# Shaping a minibinder against a RelE/ParE family toxin

The target is a type II toxin-antitoxin system RelE/ParE family toxin from Flavobacterium, possibly a single domain of it.

Target sequence: MESKIIWSIDALKQLEDIHFFILFESKSISIADKVIDKIFESTAVLKTNPEIYKLDKLKTKNDGTFRTYFVYDFQISYRINTNIIQILRVRHNSRKPKDLK

Starting binder sequence: DEFAEIIKEFMKDKAEFFEEFLEENPDKSPEEHIKFLESEIPYFDKIERYLESMDNSEQQEEYKDYMEEMKEFLEELVEKVKKNQ

Backbone model:
Amino acid sequence: MESKIIWSIDALKQLEDIHFFILFESKSISIADKVIDKIFESTAVLKTNPEIYKLDKLKTKNDGTFRTYFVYDFQISYRINTNIIQILRVRHNSRKPKDLK
Amino acid sequence: DEFAEIIKEFMKDKAEFFEEFLEENPDKSPEEHIKFLESEIPYFDKIERYLESMDNSEQQEEYKDYMEEMKEFLEELVEKVKKNQ
């Protein structure tokens, strides 16, 4: 049985900021739209394989339900809760001075 | 009522975001400002359609008022920029 994807309001707000950021930086609606599409499409696999991505090791008190992955330079964080997958955050992998990963 | 407070906070944050965009890009022509602002209006429809496809109608309904208010805000901002041409 497939899990239901639910986007937190914070994640939706962050997604809007990302879309405008990419539009502004690339000067291209097409590029901004494609990135948003890729982020949405990336969640489809979670419906059938919720544990496909790594545990979020930066999450203190992680009971094994918080996971994270990347689409381009954007990190998606989600939580598995019974038959619900909550998309918690979409954040740009901030400009790091070096290869701090 | 708690949800209404969440929506007010979203509207405030987004209004500030777009006002900052205009302030940070004074070199761009009014036509360029209009183009960027108008490009964000259809984006809200894209998100609504994604939420529908995910069978997330309860969340979509809660977010709908925010999306409609934000589209109206952006349309008004576009009209203000056009009048200043």

All structures and outcomes here are computed predictions, unverified by measurement.

## 1. F18L and N56W

The starting binder is the first reference. Its Phe18, in helix 1, rests on target Phe20, while its loop residue Asn56 skims the target strand from Lys4 to Trp7.

This variant is predicted to lose affinity and is dropped. It cannot be placed reliably on the target, so contacts offer no explanation.

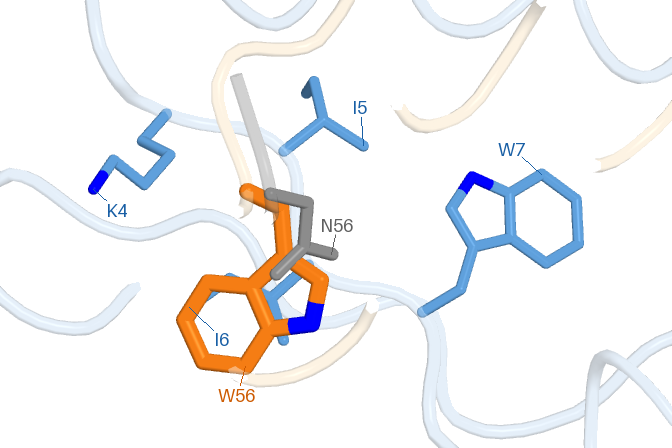
N56W beside target Lys4 to Trp7, with the old side chain gray, the new one orange and target residues blue. Only one of the repeated predictions is pictured each time, with dashes for its possible hydrogen bonds; the description keeps to bonds found in a majority of the models.

## 2. I6G, F10L and Y43F

In binder helix 1, Ile6 touches target Ile9, and Phe10 touches target Ile9 and Lys13. Binder Tyr43, in helix 2, lies against target Glu16, His19 and Ile36, hydrogen-bonding to the Glu16 backbone.

The prediction flags a possible large affinity gain, and this design becomes the reference. Gly6 and Leu10 largely give up target Ile9, while binder Phe3 reaches target Ile9 and Leu12. Phe43 loses the hydrogen bond but adds target Leu15. Better nonpolar packing may be responsible, though no single swap can be credited.

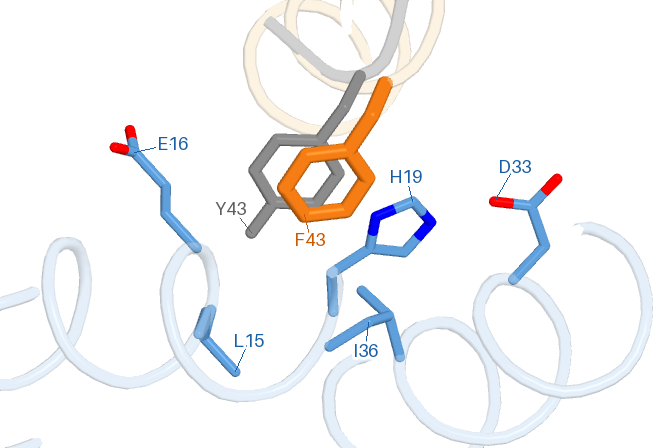
Y43F among target Leu15, Glu16, His19 and Ile36.

## 3. L10Q, K46N and Y50F

Binder Leu10 touches target Lys13. In binder helix 2, Lys46 forms a salt bridge and Tyr50 a hydrogen bond with target Asp37.

Predicted binding after these swaps is much weaker. Gln10 hydrogen-bonds to target Glu16, Asn46 disengages, and Phe50 meets target Leu12, Leu15 and Phe40. Losing the original links to Asp37 may hurt, even though binder Arg49 now pairs with it.

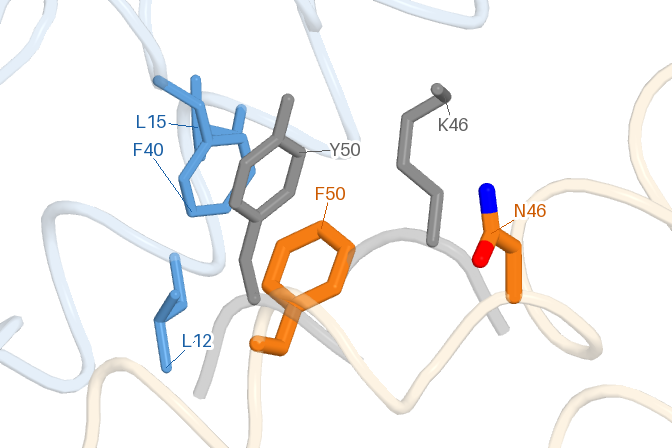
Y50F and K46N near target Leu12, Leu15 and Phe40, with the old binder laid onto the new pose.

## 4. D55E

Asp55, in a binder loop, only grazes target Lys4.

The modelled effect on binding is detrimental. Glu55 keeps the charge and the faint contact, but binder Lys14 slips off target Glu16, and binder Gln59 off target Ile6. Any cost seems indirect.

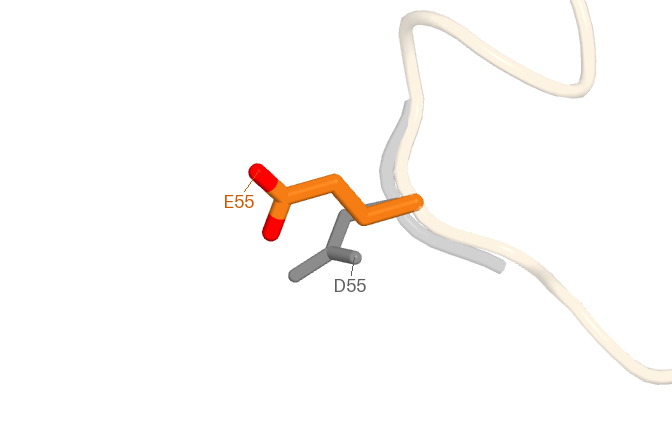
D55E, with no target residue close enough to draw.

## 5. D13Y and Y63N

Binder Asp13, in helix 1, touches target Lys13. Binder Tyr63, in helix 3, covers target Leu12 and hydrogen-bonds to target Glu16.

For this pair, predicted binding is much lower. Tyr13 stays against Lys13, while Asn63 keeps Leu12 but bonds to the backbone of target Trp7. Asparagine may be too short to reach Glu16, although removing a negative charge beside Lys13 could also matter.

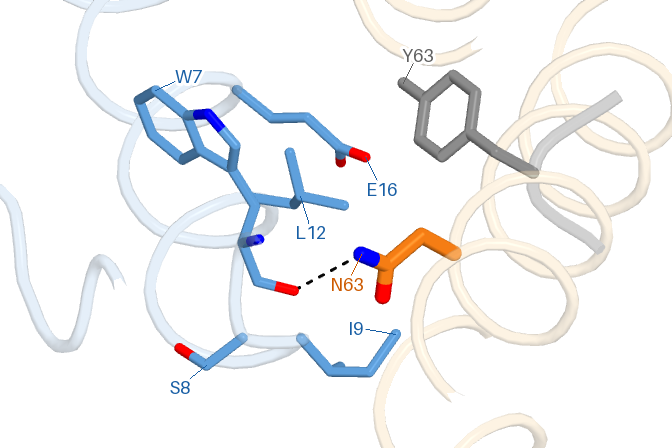
Y63N near target Trp7, Leu12 and Glu16.

## 6. L10V and N25I

Binder Leu10 contacts target Lys13, and the binder's loop residue Asn25 contacts target Phe24.

The variant is expected to lose much of its affinity. Both contacts survive and Val10 adds target Ile9, though binder Lys28 leaves Phe24. These changes explain little. Valine's poor helix propensity, or isoleucine's restricted backbone in a loop, may contribute.

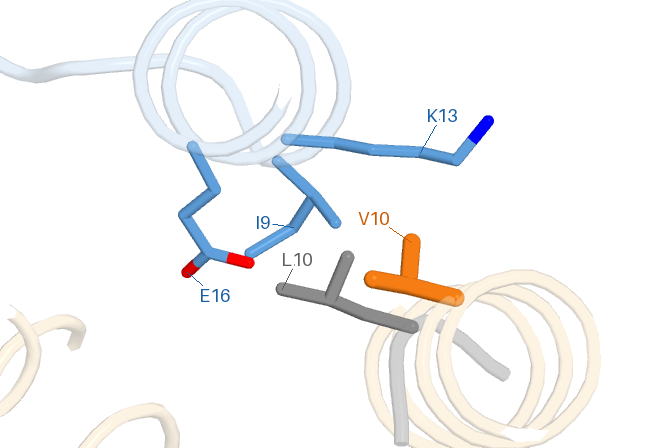
L10V beside target Ile9, Lys13 and Glu16.

## 7. F44H

Phe44, in binder helix 2, lies against target Glu16.

F44H is flagged for a possible large loss in predicted affinity. His44 scarcely reaches Glu16, which gains a salt bridge to binder Lys14, and distant contacts with target Lys4, Ile6 and Leu12 disappear. The smaller, more polar ring may unsettle how this reference sits.

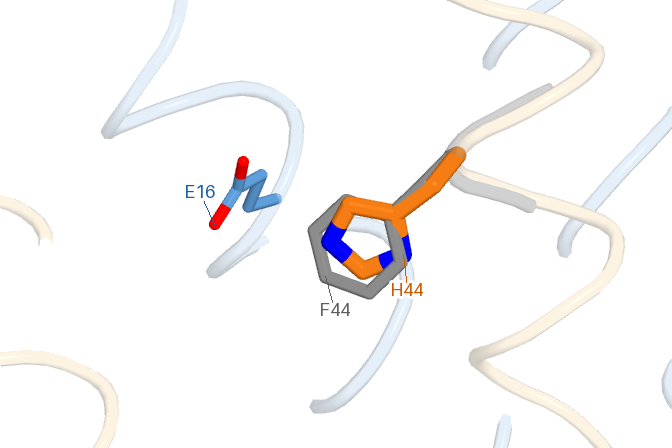
F44H next to target Glu16.

## 8. E40N

Glu40, in binder helix 2, hydrogen-bonds to target His19 and leans on target Phe20.

Computed binding after E40N is far weaker. Asn40 touches target Ile29 instead, and binder Phe18 also loses Phe20. This lone swap suggests that glutamate's reach, its charge or both suit the site.

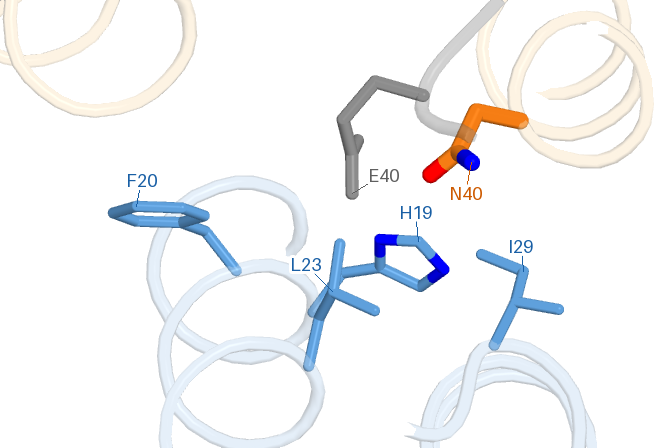
E40N among target His19, Phe20, Leu23 and Ile29.

## 9. F36V, F44Y and N56P

Phe36, in binder helix 2, spans target Phe20, Leu23 and Phe24. Binder Phe44 and Asn56 touch target Glu16 and Lys4, respectively.

The predicted effect is strongly detrimental. Val36 retains only Phe20 and Pro56 disengages, while Tyr44 gains a hydrogen bond to Glu16. Uncovering the target's hydrophobic patch is a plausible cost, but the swaps cannot be separated.

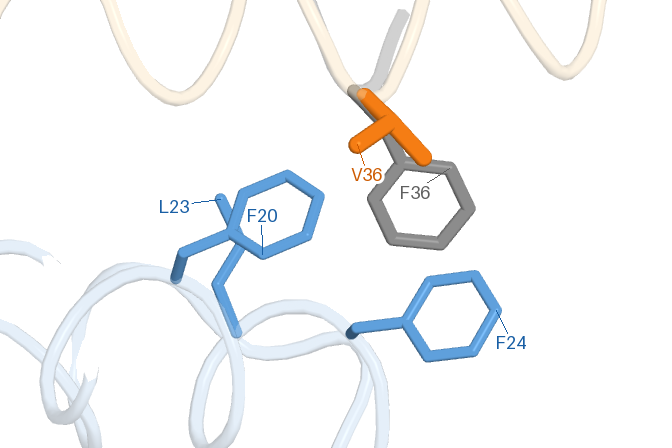
F36V facing target Phe20, Leu23 and Phe24.

## 10. L51F

Leu51, in binder helix 2, touches target Trp7.

For L51F, predicted binding is higher, and the swap joins the reference. Phe51 reaches both Trp7 and target Leu12, while binder Tyr50 trades its hydrogen bond to target Asp37 for one to Trp7. The larger ring probably fills the nonpolar space between the target's strand and helix better.

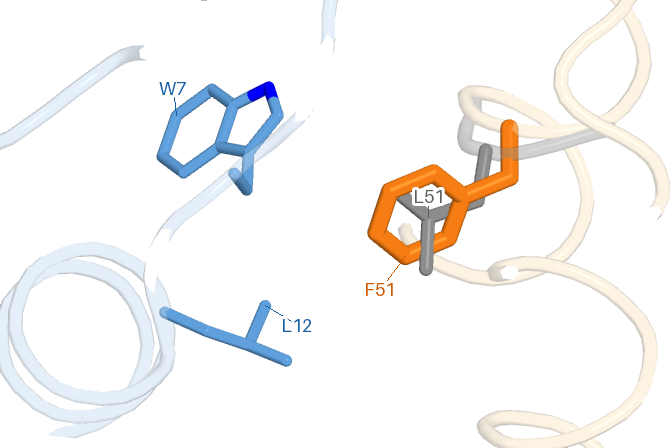
L51F beside target Trp7 and Leu12.

## 11. F17Y and E40D

Binder Phe17, in helix 1, and binder Glu40 both touch target Phe20. Glu40 also hydrogen-bonds to that residue's backbone and to target His19.

This variant loses affinity in the prediction. Tyr17 and Asp40 still touch Phe20, but the hydrogen bonds vanish. Aspartate keeps the charge with less reach, hinting that length matters, though Tyr17's hydroxyl may share the blame.

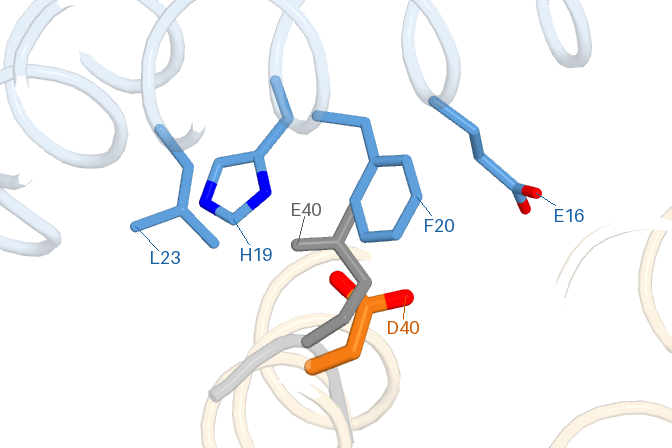
E40D near target His19 and Phe20.

## 12. K14M

Lys14, in binder helix 1, forms a salt bridge with target Asp17.

The prediction flags K14M as possibly neutral for affinity, so the reference stays. Met14 gives up the bridge and settles against target Glu16. The new packing may offset the loss, since salt bridges open to water often contribute little.

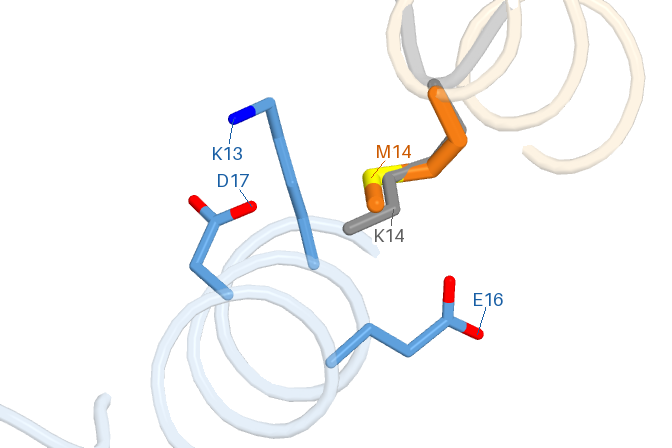
K14M beside target Lys13, Glu16 and Asp17.

## 13. F44H

Binder Phe44 still touches target Glu16, now in a reference carrying Phe51.

Predicted binding after F44H is about the same, and the swap is not kept. His44 again only brushes Glu16, while binder Ser39 and Lys46 pick up target Ile29 and Ile36, respectively. These may compensate. The contrast with design 7 suggests that a swap's cost depends on its background.

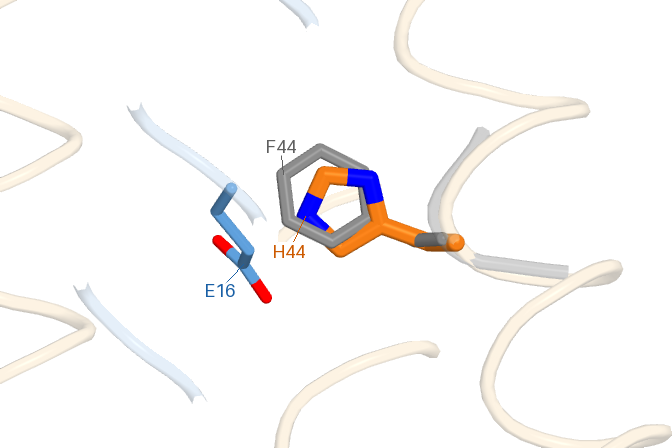
F44H alongside target Glu16.

## 14. Y50R and K71M

Binder Tyr50 nestles against target Trp7 and Phe40 and hydrogen-bonds to target Trp7 and Thr43. Lys71, in binder helix 3, has no lasting target contact.

The computed effect on binding is severely detrimental. Arg50 keeps Phe40 and pairs with target Asp37 but loses Trp7 and Thr43, while Met71 stays unengaged. A salt bridge may be a poor substitute for tyrosine's ring and hydroxyl, though K71M could contribute.

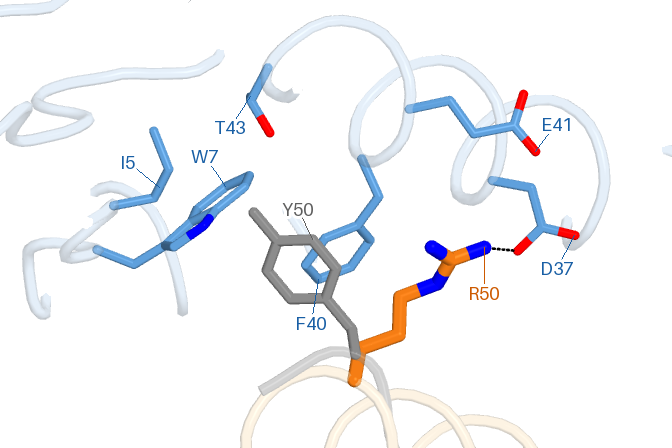
Y50R among target Trp7, Asp37, Phe40 and Thr43.

## 15. K14A and E40K

Binder Lys14 pairs with target Asp17, and binder Glu40 engages target His19 and Phe20.

For these swaps, expected binding is far lower. Ala14 loses touch with the target, and Lys40 bonds to His19 but abandons Phe20. A bond to His19 alone may be insufficient, and alanine lacks the packing that methionine supplies in design 12.

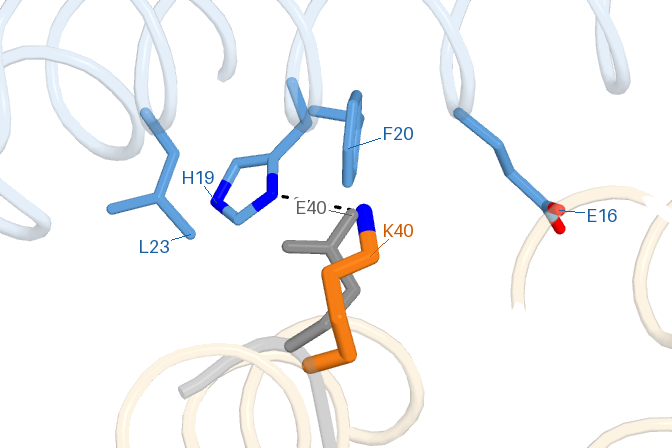
E40K near target Glu16, His19 and Phe20.

## 16. K28L and M67F

Lys28, in a binder loop, touches target Phe24 and sits near the like-charged target Lys27. Met67, in binder helix 3, makes no consistent contact.

The variant is predicted to gain affinity and becomes the reference. Leu28 only grazes Phe24, while Phe67 reaches target Leu12. Relief of charge repulsion, added hydrophobic contact or both could explain the gain.

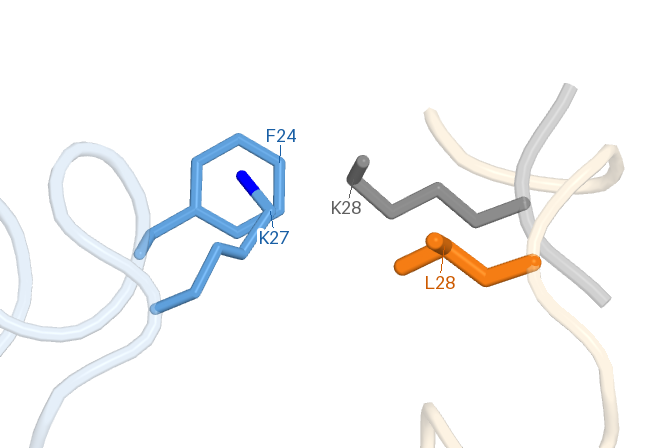
K28L beside target Phe24 and Lys27.

## 17. D55E

In this reference, binder Asp55 has no stable contact with the target.

D55E is flagged as making little apparent difference to predicted affinity and is not kept. Glu55 is equally unengaged, and the distant losses of design 4 do not recur, which may explain the tolerance.

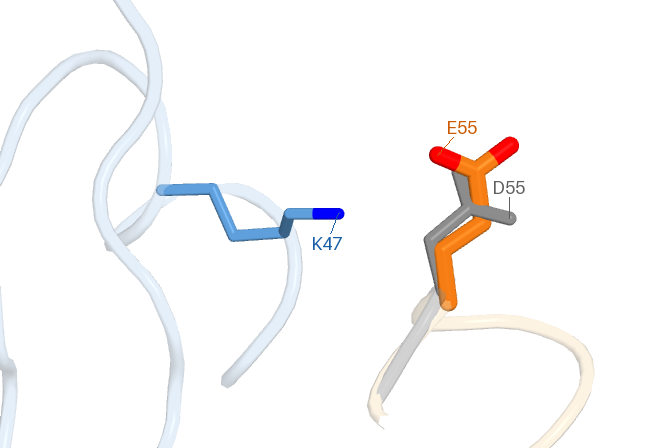
D55E near target Lys47.

## 18. K12P

Lys12 sits in binder helix 1 without engaging the target.

Modelled binding after K12P is much weaker. Pro12 makes no lasting contact either, but binder Phe3, Ile7 and Leu10 all leave target Ile9. Proline cannot donate a backbone hydrogen bond, so it probably distorts the helix that positions them.

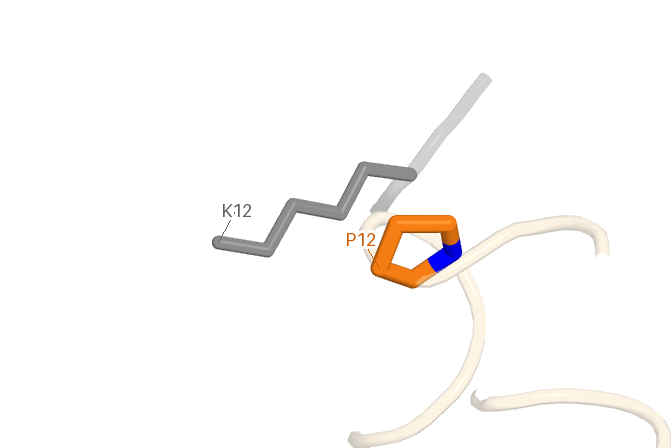
K12P, with the old binder laid onto the new pose and no target residue close enough to draw.

## 19. K35A, S39G and Q60N

Ser39, in binder helix 2, touches target Leu23. Binder Lys35 and Gln60, in helices 2 and 3, have no regular target partners.

The predicted effect on binding is detrimental. Gly39 only skims target His19, Leu23 and Ile29, while Ala35 and Asn60 remain unengaged. Binder Met54 loses target Ala44 and Lys47. Glycine may loosen helix 2, though its effect is not isolated.

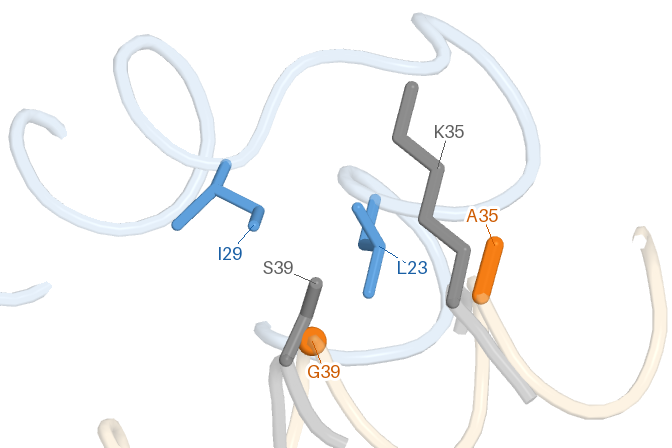
S39G and K35A near target Leu23 and Ile29.

## What this target wants

Design 16 is the best overall, with a confidently modelled interface and far better predicted binding than the start. It carries I6G, F10L, K28L, Y43F, L51F and M67F.

Final binder sequence: DEFAEGIKELMKDKAEFFEEFLEENPDLSPEEHIKFLESEIPFFDKIERYFESMDNSEQQEEYKDYFEEMKEFLEELVEKVKKNQ

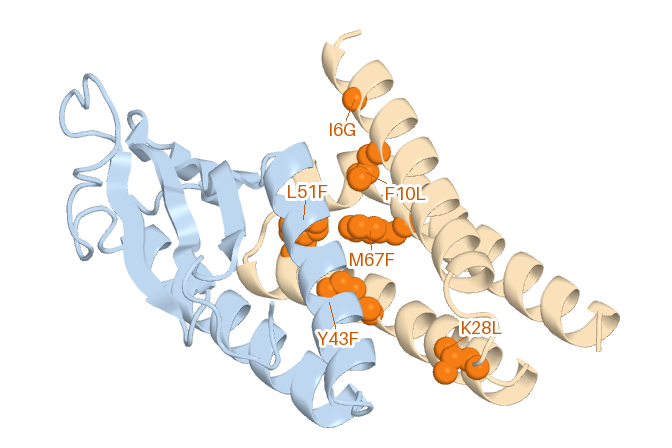
The final complex, with the target pale blue, the binder pale orange and changed side chains as orange spheres.

The predictions favor broad hydrophobic coverage. Binder phenylalanines 17, 18, 21 and 36 cover the patch formed by target Phe20, Leu23 and Phe24, and binder Phe43 reaches target Leu15 and Ile36. Around target Trp7, Ile9 and Leu12, they favor aromatic rings at binder positions 51, 63 and 67, supported by nonpolar residues at 3, 7 and 10. Among the retained swaps, only L51F shows its benefit in isolation.

The favored polar groups have the right reach: binder Glu40 for target His19, binder Tyr50 for target Trp7 and Thr43, and binder Lys46 for target Asp37. Binder position 14 accepts lysine or methionine, phenylalanine is the safer choice at 44, and an uncharged residue at 28 may suit nearby target Lys27.

The predictions argue against replacing binder Glu40 or putting proline within helix 1. More tentatively, they discourage stripping the rings from binder positions 18, 36, 50 and 63, or placing glycine within helix 2.